Student: What is the target, and where does the binder sit?

Tutor: It is a bacterial protein of the nucleotidyltransferase family. The site spans a helix bearing phenylalanines and acidic residues, a neighbouring strand and nearby loops. Every structure and binding outcome here is computed, not measured.

Student: The target sequence is: MKLTREYVLEQLEQHAEELRAFGVTRIGLFGSVARGEASEDSDLDFVIELKEYTSDAFFDTAFFLEDLFGCKVDIGTIRSIRPELKDQILSEAVYAETI

The starting design, a 94-residue minibinder, is: MKKKEKKKEEKKELEKKEKKLNIIPQAYKEVDKIAEKKGLSKDKKQFLAAKYLFEYHGGFFSLKEMFKEFPGVNKEKYKENKKEVNEIFKLLKQ

Here is the predicted structure of the unmutated complex.
Amino acid sequence: MKLTREYVLEQLEQHAEELRAFGVTRIGLFGSVARGEASEDSDLDFVIELKEYTSDAFFDTAFFLEDLFGCKVDIGTIRSIRPELKDQILSEAVYAETI
Amino acid sequence: MKKKEKKKEEKKELEKKEKKLNIIPQAYKEVDKIAEKKGLSKDKKQFLAAKYLFEYHGGFFSLKEMFKEFPGVNKEKYKENKKEVNEIFKLLKQ
């Protein structure tokens, strides 16, 4: 299934309460889907902020998103972005507005 | 001039990578004793080590990199083992 940026953002906003329950305070989509360059086999790439920086919050969010979208998900925290990637990721990230 | 700067930058990146690798064996070392005492499966030990690394060393930027180092952590195993591994992890924090 091919996912669009608009569909992904809509789904994040519809599930904002569940994301908040895991402790997510911000979530942004980046990578090929955000750029409109996705294929049917594209991963979803997210950057997140967490209220508490725990492994459970990280894994809960990741696996919830995989269930929601039915594809592989890669997430990272904004706090831990590798310096060499930071400007690119933050410049292309599109954030869900209701979280 | 530029060759020296690139070599210096490449050395810096190698040192960062070596530092990351050292914290993975350290994470396994820290959990090994309780994992053996509790008779944990390989998957549960890997999950415990991944939690230790995340909580005490800032983790990795991406989930994909985490799975490379801890292949026994996946969606199904996470759901299955989460409660037990979390209880054991509390013992590590004491």
């Amino acid at each position: 299934m091919k996912l669009t940026r608009e569909y992904v953002l809509e789904q994040l906003e519809q599930h904002a309460e569940e994301l908040r329950a895991f402790g997510v305070t911000r979530i942004g989509l980046f990578g090929s889907v955000a750029r409109g360059e996705a294929s049917e086999d594209s991963d979803l790439d997210f950057v997140i902020e967490l209220k508490e920086y725990t492994s459970d919050a990280f894994f809960d969010t990741a696996f919830f998103l995989e269930d929601l979208f039915g594809c592989k998900v890669d997430i990272g925290t904004i706090r831990s972005i590798r310096p060499e990637l930071k400007d690119q990721i933050l410049s292309e990230a599109v954030y869900a507005e209701t979280i | 001039m530029k060759k020296k700067e690139k070599k210096k930058e490449e050395k810096k990146e190698l040192e960062k990578k070596e530092k990351k690798l050292n914290i993975i064996p350290q994470a396994y070392k820290e959990v090994d004793k309780i994992a053996e005492k509790k008779g944990l499966s390989k998957d549960k030990k890997q999950f415990l080590a991944a939690k230790y690394l995340f909580e005490y060393h800032g983790g990795f930027f991406s989930l994909k990199e985490m799975f490379k180092e801890f292949p026994g952590v996946n969606k199904e195993k996470y759901k299955e083992n989460k409660k037990e591994v979390n209880e054991i992890f509390k013992l590590l924090k004491q």

Each step makes swaps in the incumbent, the best binder so far. What comes of Gly58Ser, at a loop glycine that grazes target Ser80?

Tutor: Predicted binding is about the same, so the starting design stays. The serine finds no steady partner, and binder Phe61 loses its packing against target Ile81 and Ile89 at little apparent cost.

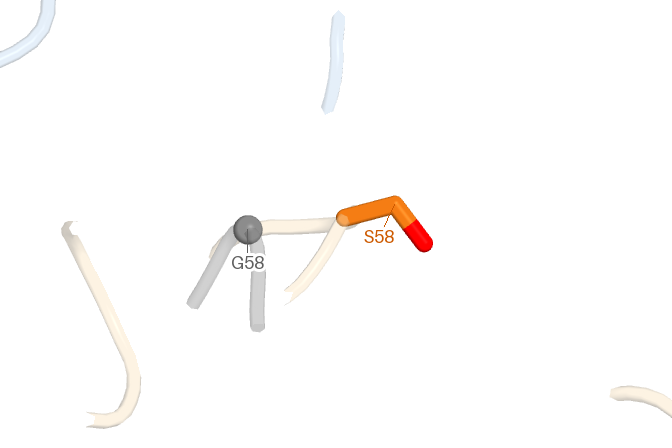
Gly58Ser, with no target residue near enough to draw; close-ups show old side chains in gray, new ones in orange and target residues in blue. Each close-up shows one of several predicted models, with close polar atoms joined by dashes; the description keeps to bonds found in a majority of the models.

Student: Binder Leu63, in helix 3, lies against target Phe58, Phe59 and Ala62, while its backbone hydrogen-bonds to target Asp74 and Ile75. What about Leu63Tyr?

Tutor: Predicted affinity hardly moves, and leucine stays. Tyrosine keeps those contacts and reaches target Phe63, which binder Phe67 stops touching. A larger ring seems to fit without offering a net gain.

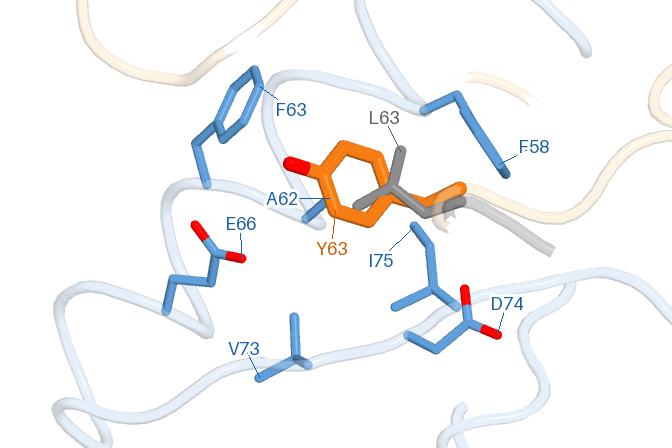
Leu63Tyr among target Phe58, Ala62, Phe63, Asp74 and Ile75.

Student: Next is Tyr56Lys/Tyr78Trp. Tyr56 has no steady target contact, while Tyr78, in helix 4, meets target Phe59, Asp60 and Phe63 and hydrogen-bonds to that aspartate.

Tutor: The modelled interface improves, and both swaps enter the incumbent. Trp78 lies against target Asp56, Phe59 and Phe63 and retains the bond to Asp60. Binder Phe60 also gains backbone hydrogen bonding to target Thr77, while Lys56 stays unengaged. Tryptophan's broad ring and NH donor plausibly suit this aromatic, acidic patch, but the paired swaps cannot be credited separately.

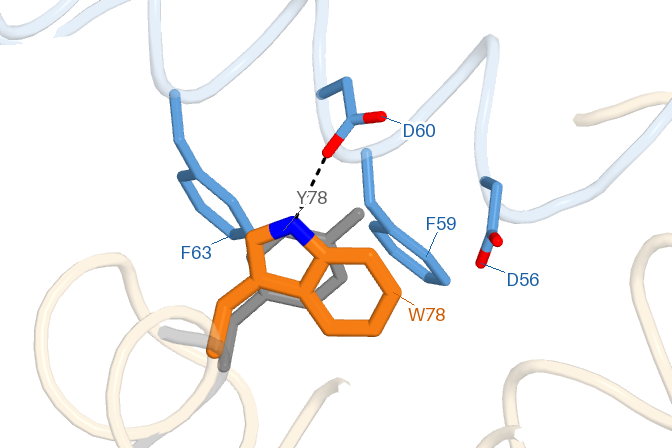
Tyr78Trp beside target Asp56, Phe59, Asp60 and Phe63.

Student: Binder Phe67, in helix 3, rests on target Phe63. How does Phe67Gln fare?

Tutor: Predicted binding is stronger, so Gln67 is carried forward. It only brushes target Phe63, but binder Leu63 now reaches that ring, and binder Phe47 meets target Phe59. Binder Gly59 gains a backbone hydrogen bond to target Thr77 as binder Phe60 loses one. Removing the bulky ring may let its neighbours settle better.

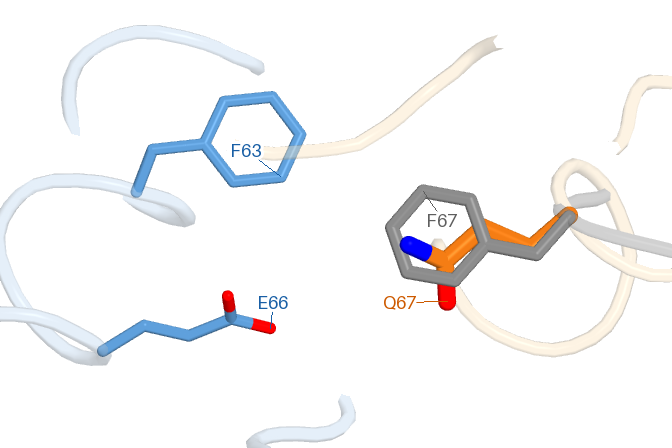
Phe67Gln near target Phe63 and Glu66.

Student: And Lys16Phe/Lys75Arg? Lys16, in helix 1, skims target Arg79 and Ile81. Lys75, in helix 4, lies along target Phe63 and forms a salt bridge with target Asp67.

Tutor: The step leaves predicted affinity about level, and neither swap is kept. Phe16 touches target Pro83, and Arg75 adds a salt bridge to target Glu66. These may be exposed contacts, where competition from water limits what a charge pair offers.

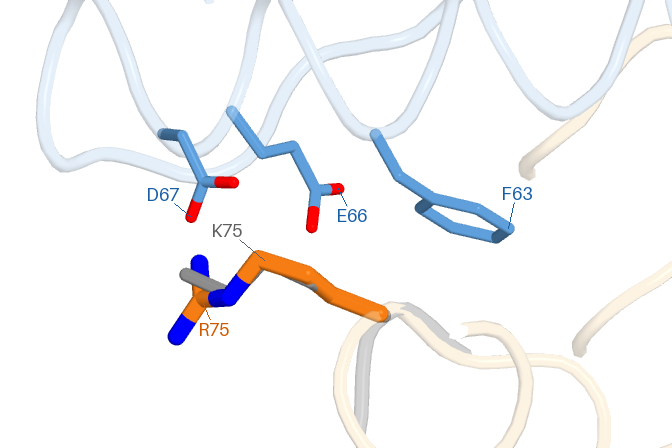
Lys75Arg with target Phe63, Glu66 and Asp67.

Student: What of Glu10Lys/Leu63Ala? Glu10 has no steady target partner, whereas Leu63 now nestles among target Phe58, Phe59, Phe63 and Ile75.

Tutor: Predicted affinity is lower, so the incumbent stands. Ala63 preserves the backbone hydrogen bonds but packs only against target Phe58, and Lys10 contacts nothing on the target. An underfilled hydrophobic pocket is the likely cause, though the alanine is not tested alone.

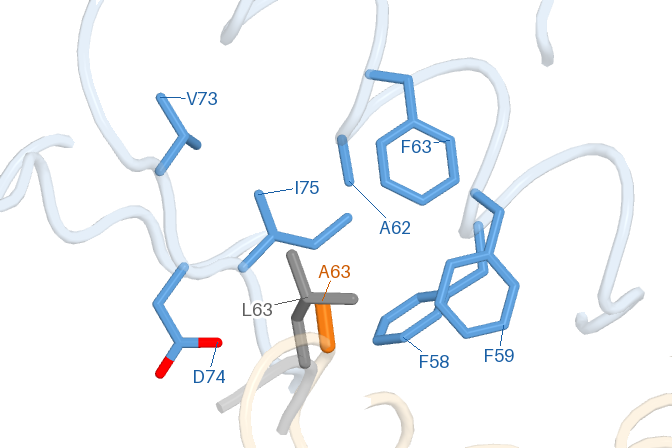
Leu63Ala facing target Phe58, Phe59, Phe63 and Ile75.

Student: Ile88Ala shortens a helix 4 residue with no lasting target contact. What happens?

Tutor: The modelled interface is about as good as before, and isoleucine remains. Alanine makes no contact either, which probably explains the indifference.

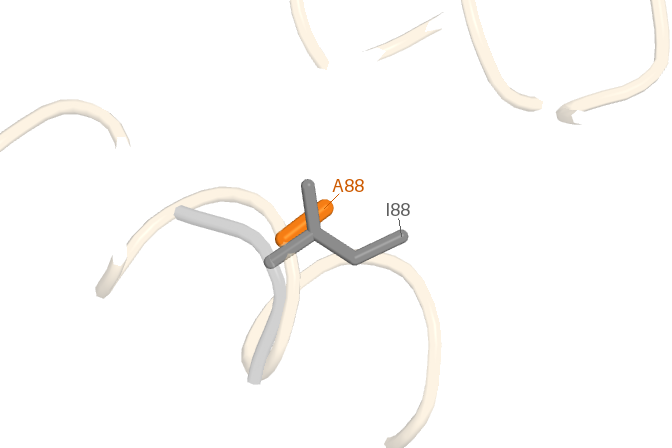
Ile88Ala, with no target residue close enough to show.

Student: Then comes Phe54His/Met66Trp. Phe54, in helix 2, covers target Tyr53, Thr54, Ser55 and Phe58, and Met66, in helix 3, touches target Phe58 and Phe59.

Tutor: The pair is predicted to impair binding and is dropped. His54 hydrogen-bonds to the backbone of target Thr54 but loses target Tyr53. Trp66 meets the same rings as methionine, while binder Phe47 leaves target Phe59. The smaller, more polar histidine may cover its patch poorly, or the tryptophan may crowd its neighbours.

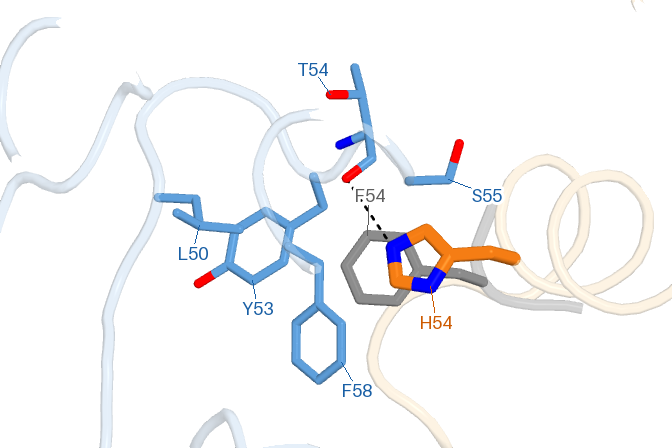
Phe54His against target Tyr53, Thr54, Ser55 and Phe58.

Student: How about Gly59Ser/Lys75Asn? The loop glycine's backbone bonds to target Thr77, and Lys75 still pairs with target Asp67 beside Phe63.

Tutor: Predicted binding is essentially unchanged, so neither is adopted. The Ser59 backbone bonds to target Ser80 instead. Asn75 still touches target Phe63 and hydrogen-bonds to its backbone and to target Asp67, suggesting that neutral polar contacts can stand in for this salt bridge.

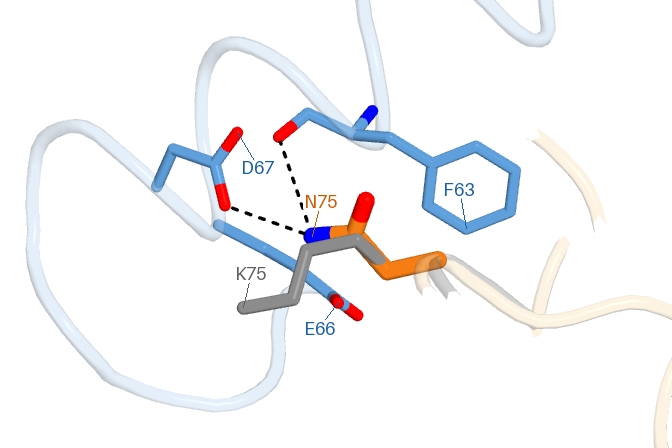
Lys75Asn beside target Phe63, Glu66 and Asp67.

Student: In Ala50Trp/Val73Trp, both old residues face target Phe59: the helix 2 alanine grazes it, and the loop valine sits against it. What follows?

Tutor: The modelled interface deteriorates sharply, and the incumbent stays. Neither tryptophan holds a steady target contact. Binder Glu55 loses a hydrogen bond to target Ser55, and binder Leu63 loses target Phe63. There is probably too little room for one or both large rings.

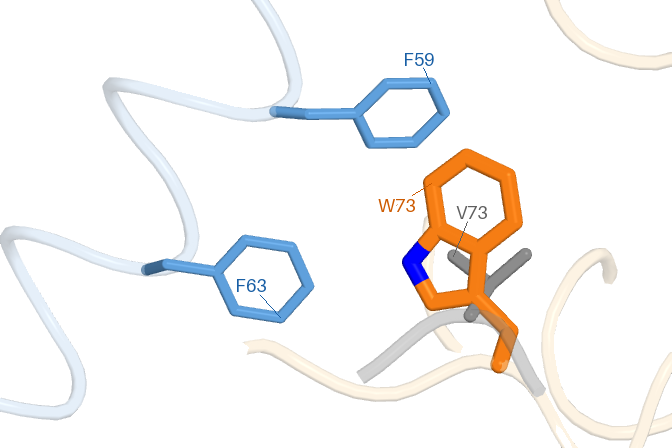
Val73Trp near target Phe59 and Phe63.

Student: What does Glu5Leu do, at a helix 1 position without a steady target partner?

Tutor: It makes no appreciable difference to predicted affinity and is not kept. Leucine also fails to engage the target, so its hydrophobic surface presumably goes unused.

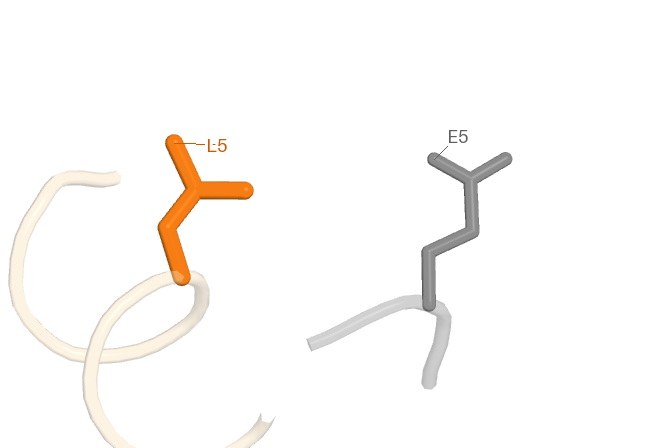
Glu5Leu, with the old binder laid onto the new pose and no target residue near enough to draw.

Student: Consider Glu55Tyr/Lys82Asn. Glu55, in helix 2, touches target Thr54 and hydrogen-bonds to the side chain and backbone of target Ser55. Lys82, in helix 4, forms a salt bridge with target Asp60.

Tutor: Predicted binding is weaker, and both are discarded. Neither new residue keeps a steady target contact. Tyrosine likely cannot mimic the carboxylate's paired acceptors, and asparagine lacks lysine's reach and charge. Either loss could be responsible.

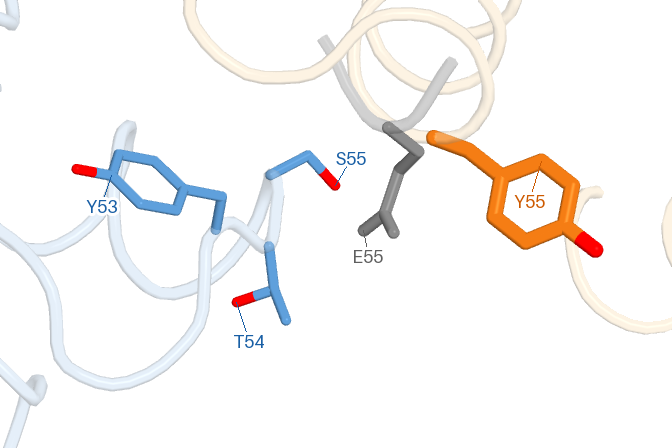
Glu55Tyr by target Tyr53, Thr54 and Ser55.

Student: What about Lys75Arg alone, replacing the lysine that meets target Phe63 and Asp67?

Tutor: Predicted affinity holds roughly steady, and lysine stays. Arginine keeps the ring contact and the salt bridge, this time without bridging to target Glu66. The two cations appear interchangeable here.

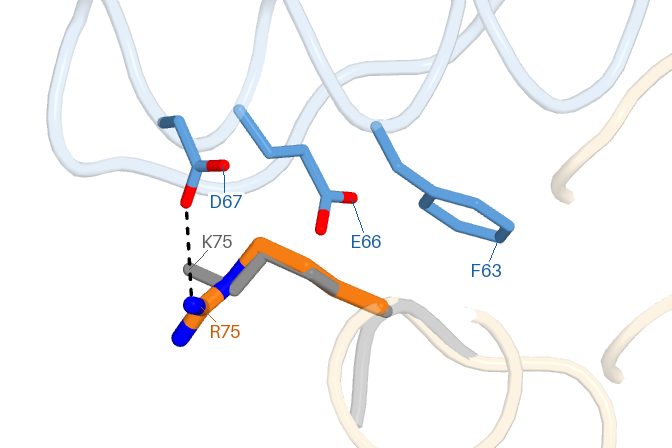
Lys75Arg alongside target Phe63, Glu66 and Asp67.

Student: Phe54Val/Leu63Glu changes both the ring over target Tyr53 and Phe58 and the leucine among the target's phenylalanines and Ile75. How does that step go?

Tutor: Predicted binding is far weaker, so the incumbent is retained. The pose shifts, and Val54 touches target Ser55, Phe58 and Phe59 but no longer Tyr53 or Thr54. Glu63 loses leucine's packing and the backbone bond to target Ile75, and sits near target Glu66. Binder Ser62 and Lys64 also lose hydrogen bonds to target Asp74. Charge repulsion and lost hydrophobic cover probably compound each other.

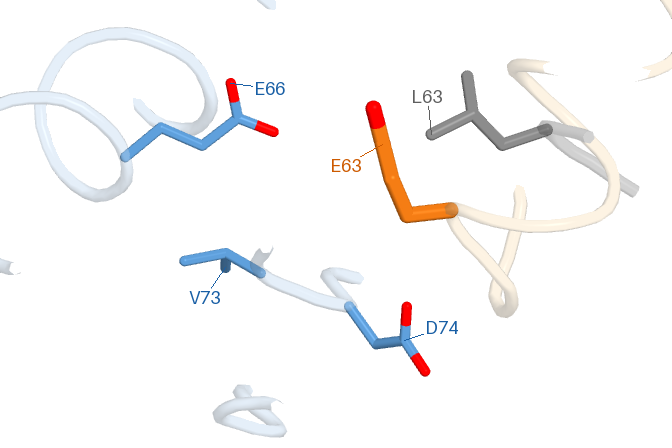
Leu63Glu near target Glu66, Val73 and Asp74, with the old binder laid onto the new pose.

Student: And Phe54Val/Lys82Met, which replaces that same ring along with the lysine paired to target Asp60?

Tutor: Predicted affinity is much lower, and neither swap survives. The pose shifts, Val54 misses target Tyr53, and Met82 merely brushes target Ser55 and Asp56. Binder Lys51 loses its salt bridge, and binder Glu55 a hydrogen bond. Every step replacing binder Phe54 loses target Tyr53 and fares worse, which suggests the ring matters, although a second swap always accompanies it.

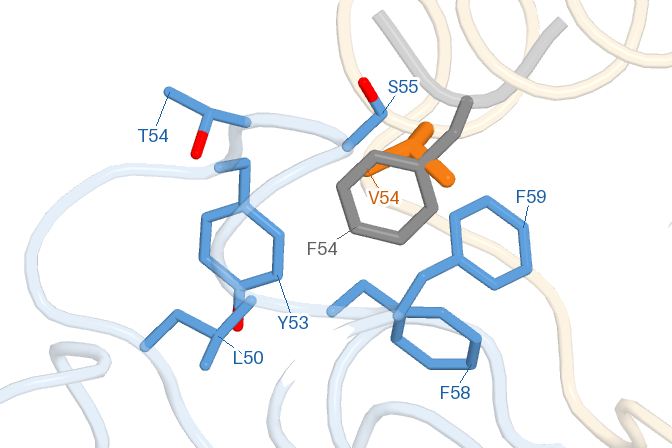
Phe54Val amid target Tyr53, Thr54, Ser55, Phe58 and Phe59.

Student: Binder Lys51, in helix 2, hydrogen-bonds to target Ser55 and forms a salt bridge with target Asp56. What is the effect of Lys51Thr?

Tutor: The modelled interface deteriorates, so lysine is kept. Threonine only skims target Ser55 and Phe59, making neither bond. As a lone swap, it is fairly direct evidence that this position benefits from length, positive charge or both.

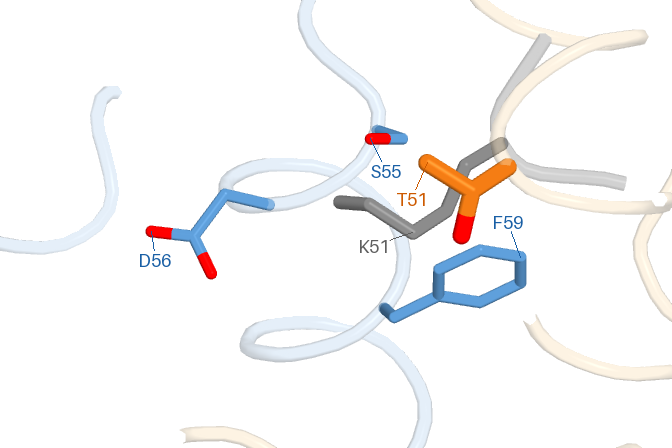
Lys51Thr opposite target Ser55, Asp56 and Phe59.

Student: What about Lys16Tyr/Lys64His? Lys16 lightly touches target Arg79 and Ile81, while Lys64, in helix 3, rests on target Asp74 and bonds to it through the binder backbone.

Tutor: Predicted binding is much the same, and the incumbent stands. Tyr16 meets target Arg82 and Pro83 and hydrogen-bonds to the backbone of target Ser80; the contacts do not explain why this brings no gain. His64 keeps lysine's contacts, as seems reasonable for a bond made by the backbone.

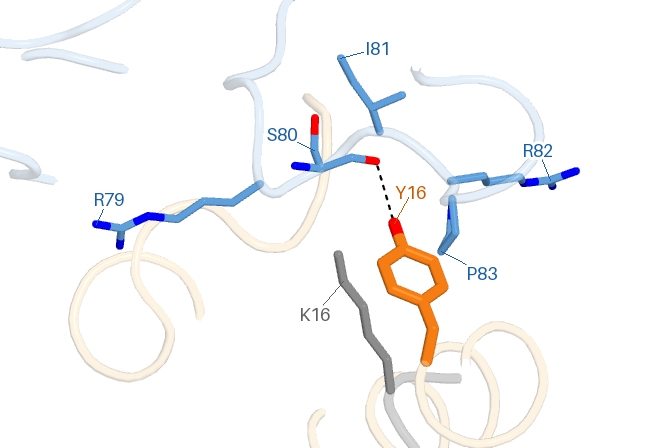
Lys16Tyr near target Arg79, Ser80, Ile81, Arg82 and Pro83.

Student: Which design is best overall?

Tutor: The one carrying Tyr56Lys/Phe67Gln/Tyr78Trp. Its predicted binding is far stronger than that of the starting design, and its interface is modelled with confidence.

Its sequence is: MKKKEKKKEEKKELEKKEKKLNIIPQAYKEVDKIAEKKGLSKDKKQFLAAKYLFEKHGGFFSLKEMQKEFPGVNKEKWKENKKEVNEIFKLLKQ

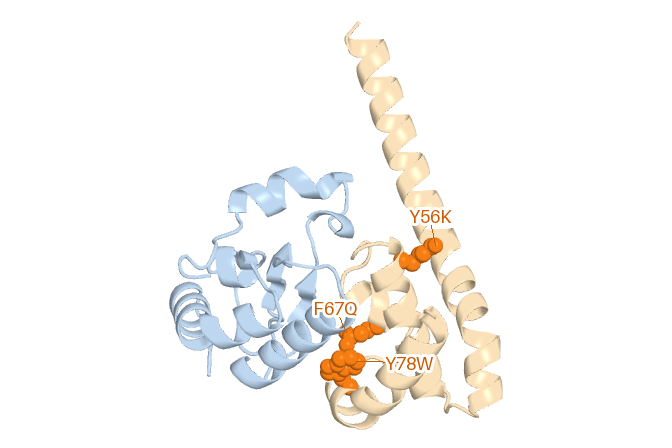
The whole final complex, with the target pale blue, the binder pale orange and side chains that differ from the start as orange spheres.

Student: So what does this target want from a binder?

Tutor: The predictions favor well-fitted hydrophobic cover over target Phe58, Phe59 and Phe63, supplied by binder Phe47, Phe54, Leu63, Met66, Val73 and Trp78. On the binder, that means phenylalanine at 54, leucine or tyrosine at 63, an aromatic hydrogen-bond donor at 78, and glutamine rather than phenylalanine at 67.

Around that core, they favor long polar side chains: binder Lys51 for target Asp56, binder Glu55 for target Ser55, and probably binder Lys82 for target Asp60. The binder backbone at 63 and 64 holds the target strand at Asp74 and Ile75. Binder position 75 accepts lysine, arginine or asparagine, and the swaps tried at 5, 16, 58 and 88 offer little.

They disfavor shortening binder Lys51 to threonine. Judging from paired swaps, they also argue against alanine or an acid at binder position 63, smaller residues at 54, losing the polar contacts at 55 and 82, and tryptophans together at 50 and 73.